# How does a nanobody fit an archaeal peptidase A2 domain?

A leucine on a strand just past a glycine-rich loop sits at the heart of this site, ringed by nanobody side chains. It belongs to the target, a peptidase A2 domain-containing protein from Archaea. All structures and binding changes here are computed predictions, unconfirmed by measurement.

Target sequence: MTIKIPIEITEEKRCVVNTLIASPFIPKGLPIQFTIDTGSPTTMISEYEAKNTLSIDISKLKRNPKSIGGFGEGTTGAYTLPNICLCLVKEDGGLFQQTFDQILIIEKSKRLDKKKGGKIRKYMIPNVIGVDFFLLSGLKMFIDFKNKIAYFEK

Starting nanobody: QVQLQESGGGLVQAGGSLRVSCAASGRISDNIYFAWFRQAPGKEREFLAAMFWTGVTFYGDSVRGRFTISRDYAKNSVDLQLDGLRPEDTAVYYCAAREIEISRPGDRTFDYWGQGTQVTVSS

Computed backbone of the complex, before any changes:
């Protein structure tokens, strides 16, 4: 029997999955959406989501000494969120759980784009499921953009 | 231990509505995941809807927009509202539950099942 977990293809042509995330800092679990990005080696969540959606007290987390680039202009710092579990709902209604010893919380870019005559654009770093998720879970991904069908399978 | 008991099944005409309920009793974990299924004779069990302990819901494709899962805190139940019923919805409706242990990865089955409630939709 194969595991099959639906992936949503958004109107913006992003592959996303809705999960419940739990950790010692989120003991009852809360919903969070991830963008799947196989160009990222690591799974991470934005500081905005961590603070505002998950209500995590960032000040209690260990800061990662390495800067993370690629999420906007300038250098991006990170925090370590330990011992997390993602719960994904399978097509058959069952649950697939994936644990991580840690994931990153990526600080918002310190630099904001400003345009003449326009509003300040907010850069929203997405929550990202990276390659580490695939290596840990053993899940494969199928994507058919033309027919708007995507899923994890195993 | 959690015990699940379905109720609210019965006979209804096509186009009608029905509400089935899943009463949960016993020691209920804060991290419990509820789901509704149905099974017609000679068919595979079909996933309908699920609810995380946080209130977040998920629906199977075949019933999206017609069925609504909800929690009734006064009755300590997880309910499934069945709207726009068709003869093809005739089945035994089951609820199931699973306690989530966040430290354990993998694919696991449901820990608890109800005995089911019959829903019959006539033309």
């Amino acid at each position: 029997m194969t595991i099959k977990i639906p992936i949503e293809i958004t109107e913006e042509k992003r592959c996303v999955v809705n999960t419940l995330i739990a950790s010692p800092f989120i003991p009852k679990g809360l919903p969070i959406q991830f963008t799947i990005d196989t160009g990222s080696p690591t799974t991470m969540i934005s500081e905005y989501e961590a603070k505002n959606t998950l209500s995590i007290d960032i000040s209690k987390l260990k800061r990662n000494p390495k800067s993370i680039g690629g999420f906007g202009e300038g250098t991006t710092g990170a925090y370590t969120l330990p011992n997390i579990c993602l719960c994904l709902v399978k097509e058959d209604g069952g649950l697939f759980q994936q644990t991580f010893d840690q994931i990153l919380i990526i600080e918002k870019s310190k630099r904001l784009d400003k345009k003449k005559g326009g509003k300040i654009r907010k850069y929203m770093i997405p929550n990202v499921i990276g390659v580490d998720f695939f290596l840990l879970s053993g899940l494969k991904m199928f994507i058919d953009f033309k027919n708007k069908i995507a899923y994890f399978e195993k | 231990q959690v015990q699940l008991q379905e109720s609210g099944g019965g006979l209804v005409q096509a186009g009608g509505s029905l509400r089935v309920s899943c009463a949960a009793s016993g020691r209920i974990s804060d991290n419990i995941y509820f789901a509704w299924f149905r099974q017609a004779p000679g068919k595979e069990r079909e996933f309908l809807a699920a609810m995380f302990w946080t209130g977040v819901t998920f629906y199977g494709d075949s019933v999206r927009g017609r069925f609504t899962i909800s929690r009734d805190y006064a009755k300590n139940s997880v309910d499934l509202q069945l709207d726009g019923l068709r003869p093809e919805d005739t089945a035994v409706y089951y609820c199931a539950a699973r306690e989530i242990e966040i430290s354990r990865p993998g694919d696991r089955t449901f820990d608890y099942w109800g005995q089911g409630t019959q829903v019959t939709v006539s033309s």

That leucine is the target's L95. Each step mutates the running best nanobody, mostly in its binding loops CDR2 and CDR3, sometimes in CDR1.

## 1. Positions 52 and 105

Is F to I at position 52, with P to L at 105, an improvement on the start? F52 in CDR2 lies against target L20, V89 and L95, and P105 in CDR3 against T99.

No, it is a large predicted setback. The pose shifts: I52 meets target L20 and P31, while L105 meets C85, C87 and Q97. Isoleucine may be too small to span the ring's hydrophobic patch, though either mutation could be responsible.

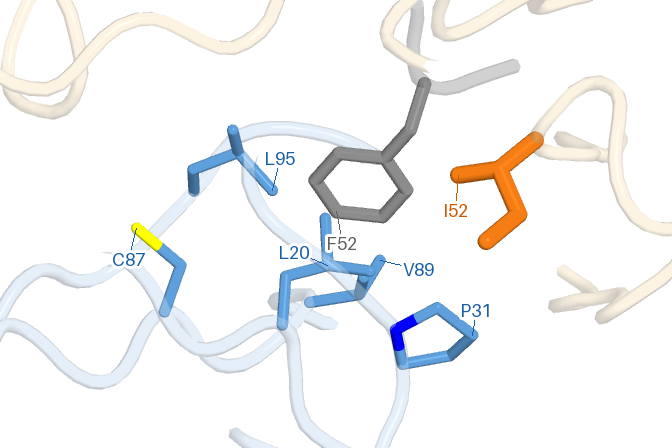
F to I at position 52, old side chain gray and new orange, with target L20, P31, C87, V89 and L95 in blue. Throughout, dashed lines are the polar contacts of just the one model drawn; some don't hold up in repeat predictions, and the text doesn't count them.

## 2. Positions 101 and 104

Does E to D at position 101, with R to E at 104, retain, exceed or fall short of the starting binding? Both CDR3 residues hydrogen-bond through their backbones to target Q97.

It is predicted to exceed it, and becomes the running best. Both bonds persist, and binder D61 no longer sits near the like-charged target E91. Reduced repulsion may help, but the mutated residues' own contacts do not explain the gain.

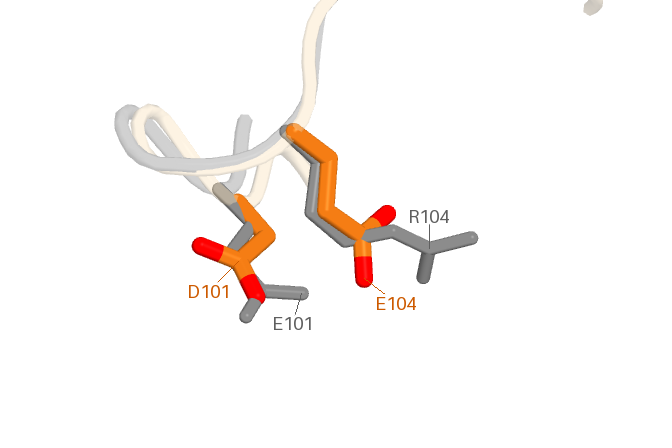
R to E at position 104 and E to D at 101, with no target residue near enough to draw.

## 3. Positions 33 and 104

Does Y to L at position 33, with E to R at 104, make the association less stable? Y33 in CDR1 touches target L95 and hydrogen-bonds to the G93 backbone; E104's backbone bonds to Q97.

Yes, much less stable by prediction. No reliable pose emerges, so contacts cannot explain the loss.

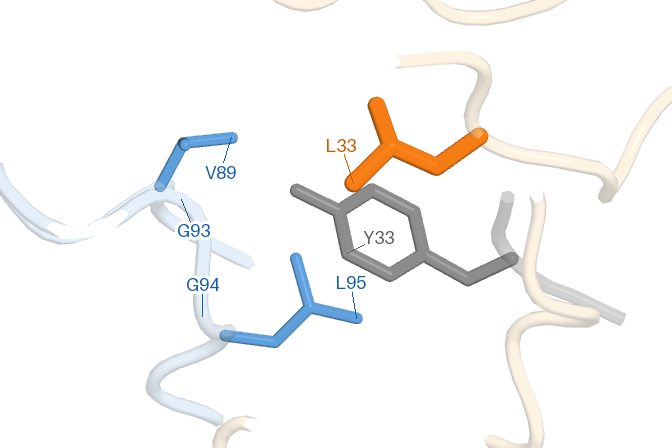
Y to L at position 33, with target V89, G93, G94 and L95.

## 4. Positions 104 and 106

Is E to R at position 104, with G to E at 106, a gain or a loss? Both backbones hydrogen-bond to target Q97.

A predicted loss. R104 keeps its bond, but E106 makes no lasting contact, and binder D107 stops packing against target I3 and K90. The returning arginine or a disturbed loop could be the cause.

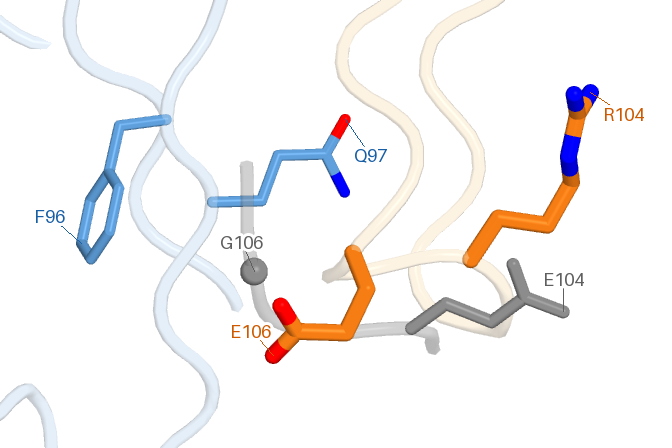
G to E at position 106 and E to R at 104, with target F96 and Q97.

## 5. Positions 101, 102 and 104

Do D to E at position 101, I to V at 102 and E to S at 104 improve on the running best? I102 touches target A22 and C85; the others bond to Q97.

No, predicted binding is on par, and the mutations are dropped. These contacts all survive, plausibly because valine is still hydrophobic and backbone bonds tolerate different side chains.

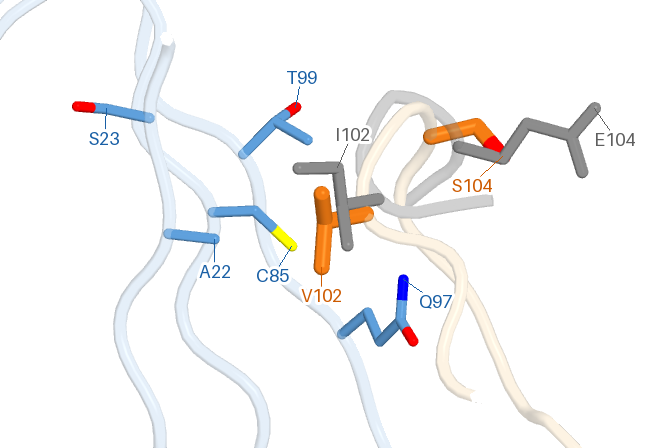
I to V at position 102 and E to S at 104, with target A22, S23, C85, Q97 and T99.

## 6. Positions 52, 56 and 102

How does binding compare after F to Y at position 52, V to I at 56 and I to V at 102? F52 covers target L20, C87, V89 and L95, V56 meets P31, and I102 meets A22 and C85.

It is predicted to fall short. Y52 loses target C87, while the other listed contacts hold. Since step 5 tolerates V102, suspicion falls on the hydroxyl in a hydrophobic patch or the extra bulk at 56.

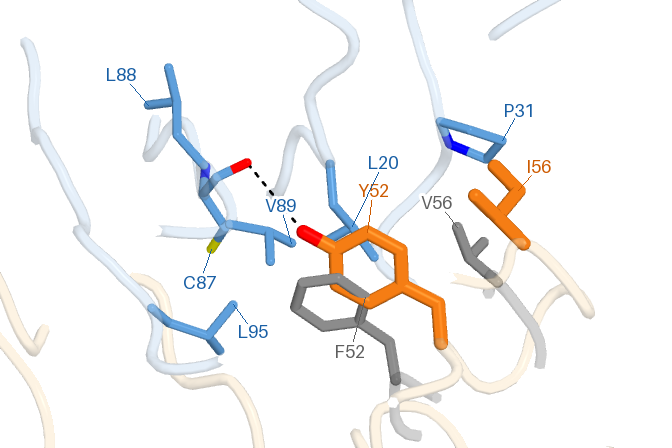
F to Y at position 52 and V to I at 56, with target L20, P31, C87, L88, V89 and L95.

## 7. Positions 103 and 106

Do S to L at position 103 and G to R at 106 destabilize the complex? S103 grazes target T99, and G106 pairs backbone to backbone with Q97.

No, computed stability is about the same, and the running best stands. R106 loses the backbone bond, while L103 reaches target A22, S23 and P27, perhaps compensating.

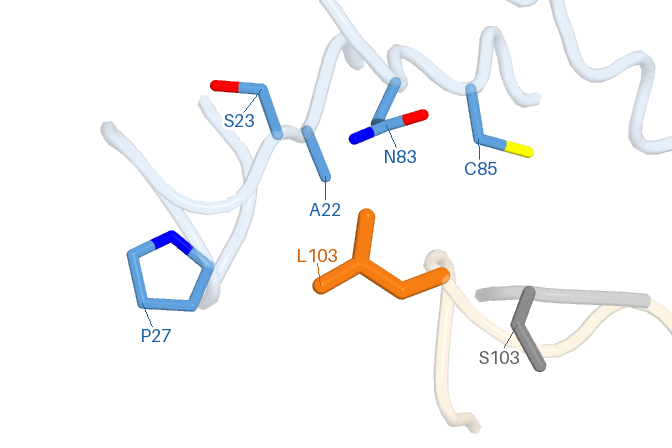
S to L at position 103, with target A22, S23, P27, N83 and C85.

## 8. Positions 54, 101 and 110

Would T to V at position 54, D to E at 101 and F to Y at 110 help or hurt? T54 skims target L20, K28 and G29, D101 bonds to Q97, and F110 rests on G93 and G94.

They hurt predicted binding greatly. Yet V54 meets target P31, E101 keeps its bond, and Y110 hydrogen-bonds to the G93 backbone. The contacts leave this loss unexplained.

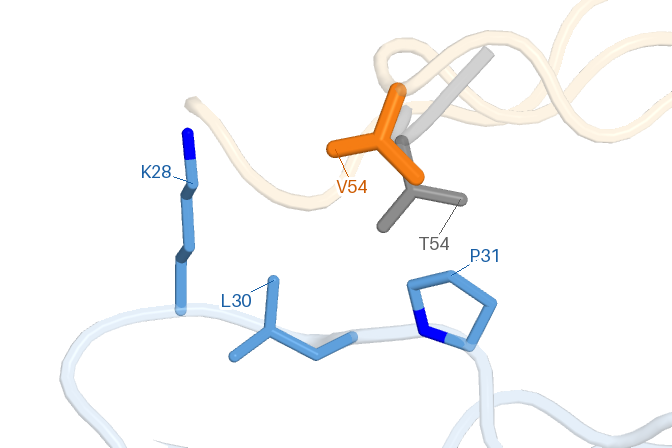
T to V at position 54, the old binder laid onto the new pose, with target K28, L30 and P31.

## 9. Positions 58 and 105

Is F to Y at position 58, with P to A at 105, an improvement? F58 leans on target V89, and P105 on T99.

Yes, a predicted improvement, and both carry forward. Y58 stays on target V89, now joined by binder Y33, while A105 only brushes Q97, Q98 and T99. Removing proline may let CDR3 settle, but neither mutation is tested alone.

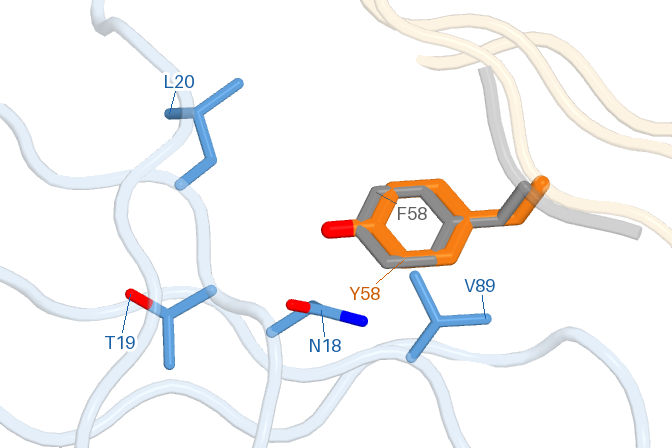
F to Y at position 58, with target N18, T19, L20 and V89.

## 10. Positions 33 and 56

Does Y to L at position 33, with V to L at 56, match, beat or trail the running best? Y33 contacts target V89, L95 and the G93 backbone; V56 contacts P31.

It trails far behind in predicted binding. L33 keeps only target L95, and L56 scarcely reaches N18 and P31. Leucine cannot supply tyrosine's hydrogen bond, which probably contributes.

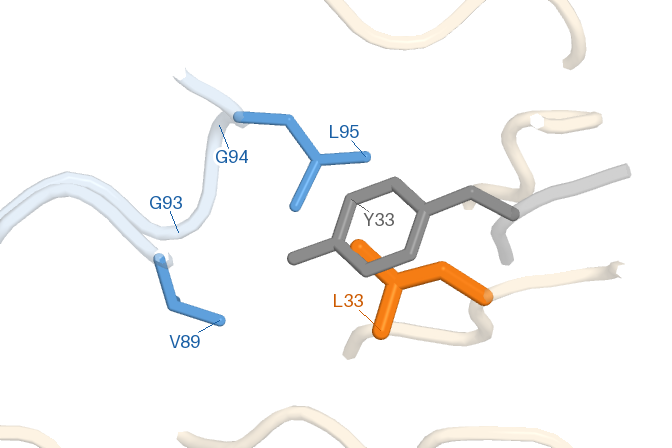
Y to L at position 33, with target V89, G93, G94 and L95.

## 11. Positions 102, 108 and 111

Do I to L at position 102, R to Y at 108 and D to E at 111 weaken the association? I102 touches target A22, S23 and C85. R108 lies against target L95 and Q97 and pairs with the L95 backbone, while D111 has no stable contact.

No, the modelled association becomes more stable, and all are kept. L102 meets target A22 and C87, Y108 retains the backbone bond and Q97 contact, and E111 stays free. Binder W53 and Y58 gain bonds to the backbones of target K28 and N18, suggesting a better overall fit.

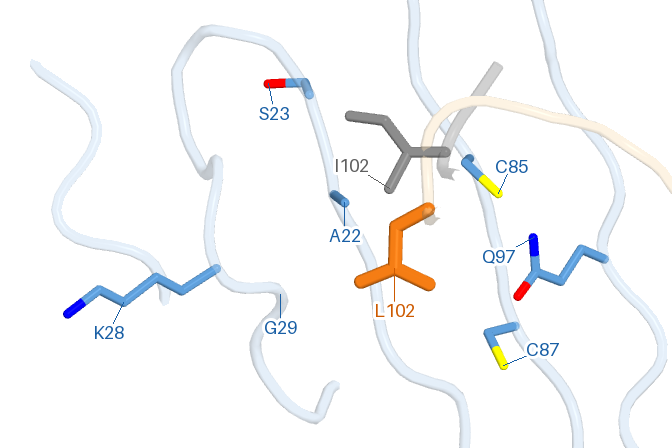
I to L at position 102, with target A22, S23, K28, G29, C85, C87 and Q97.

## 12. Positions 98 and 105

Is R to L at position 98, with A to E at 105, a gain or a loss? Binder R98 just brushes target L95, and A105 touches T99.

The prediction is a wash, so neither is kept. L98 packs against target L95, and E105 hydrogen-bonds to target Q98 and T99. Such polar bonds may merely replace bonds to water.

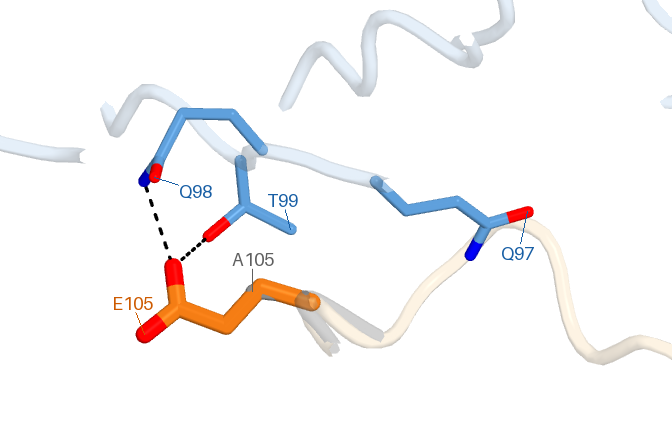
A to E at position 105, with target Q97, Q98 and T99.

## 13. Positions 53 and 105

Does W to Q at position 53, with A to Y at 105, improve binding? W53 bonds to the target's K28 backbone, and A105 touches T99.

No, it is predicted to be on par, and the running best stays. Q53 loses steady contact, while Y105 lies on target F96 and Q98 and bonds to K154. The effects may cancel, or both may be small.

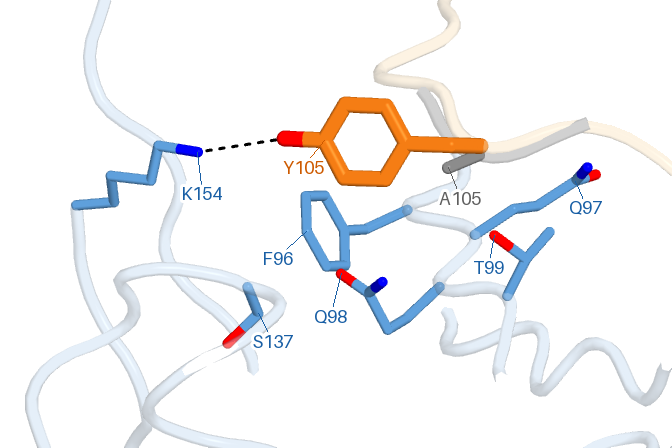
A to Y at position 105, with target F96, Q97, Q98, T99, S137 and K154.

## 14. Positions 58 and 108

Does Y to F at both positions 58 and 108 retain, raise or lower binding? Y58 touches target V89 and bonds to the N18 backbone; Y108 touches Q97 and pairs with the L95 backbone.

Predicted binding is retained, and the tyrosines stay. Only the bond to target N18 disappears, so both hydroxyls seem dispensable.

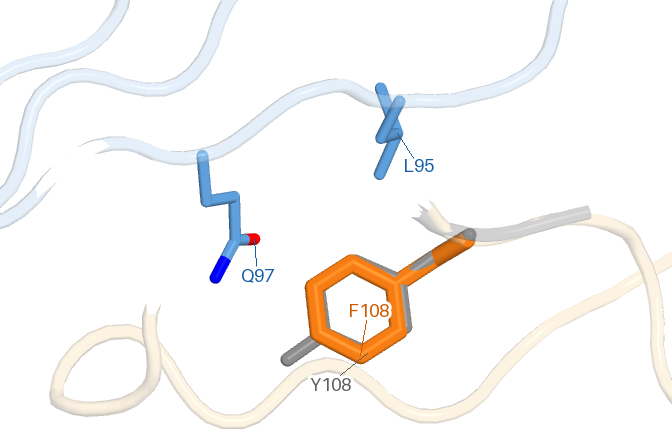
Y to F at position 108, with target L95 and Q97.

## 15. Positions 33, 53 and 101

Do Y to L at position 33, W to I at 53 and D to N at 101 make the association less stable? The old residues hydrogen-bond to target G93, K28 and Q97, respectively.

Yes, predicted stability drops sharply. L33 still touches target L95 but loses the G93 bond, I53 makes no lasting contact, and N101 keeps its bond. Step 13 tolerates losing W53, making position 33 the likeliest cause.

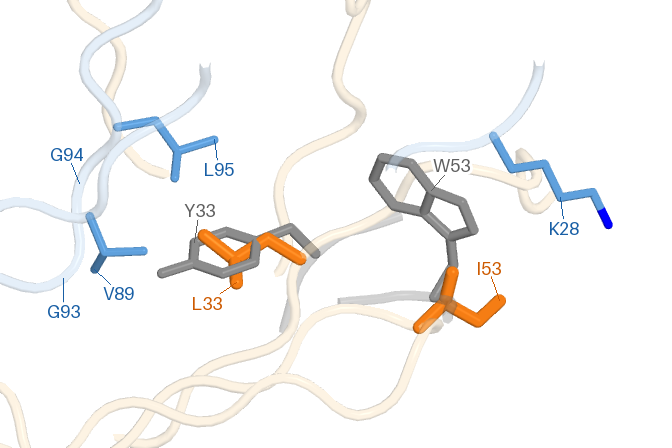
Y to L at position 33 and W to I at 53, with target K28, V89, G93, G94 and L95.

## Which design comes out best?

The overall best combines steps 2, 9 and 11. It is predicted to bind far better than the start, with a confidently modelled interface.

Final nanobody: QVQLQESGGGLVQAGGSLRVSCAASGRISDNIYFAWFRQAPGKEREFLAAMFWTGVTYYGDSVRGRFTISRDYAKNSVDLQLDGLRPEDTAVYYCAAREIDLSEAGDYTFEYWGQGTQVTVSS

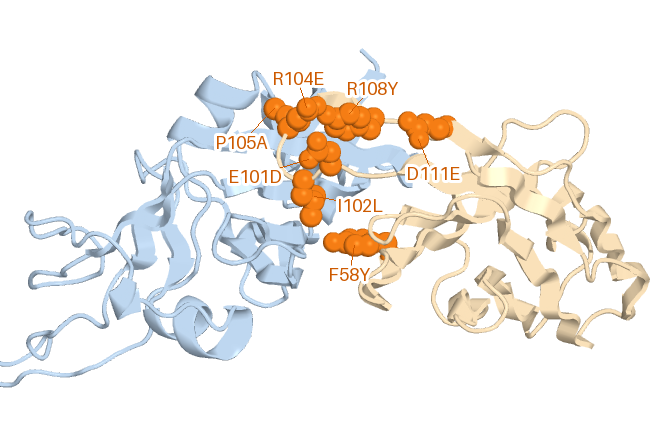
The whole final complex, target pale blue and binder pale orange, with side chains that differ from the start as orange spheres.

## What does this target want from a binder?

The predictions favor aromatic and hydrophobic cover around target L95. Binder Y33 touches it while bonding to the G93 backbone, F52 spans it along with L20, C87 and V89, and I100 adds packing. The binder's F47 and F110 rest on the target's glycine loop, and V56 on P31. Either phenylalanine or tyrosine serves at binder positions 58 and 108.

In CDR3, they favor backbone bonds from positions 101, 104 and 106 to target Q97 and from 108 to L95, an aliphatic side chain at 102, and D107's salt bridge to target K90. Binder position 105 accepts small, acidic or aromatic residues.

The predictions argue against leucine at 33, replacing F52, restoring arginine at 104, and combining V54 with Y110. Each is tested only alongside other mutations, so the blame is inferred. An added hydrogen bond is no guarantee of better predicted binding.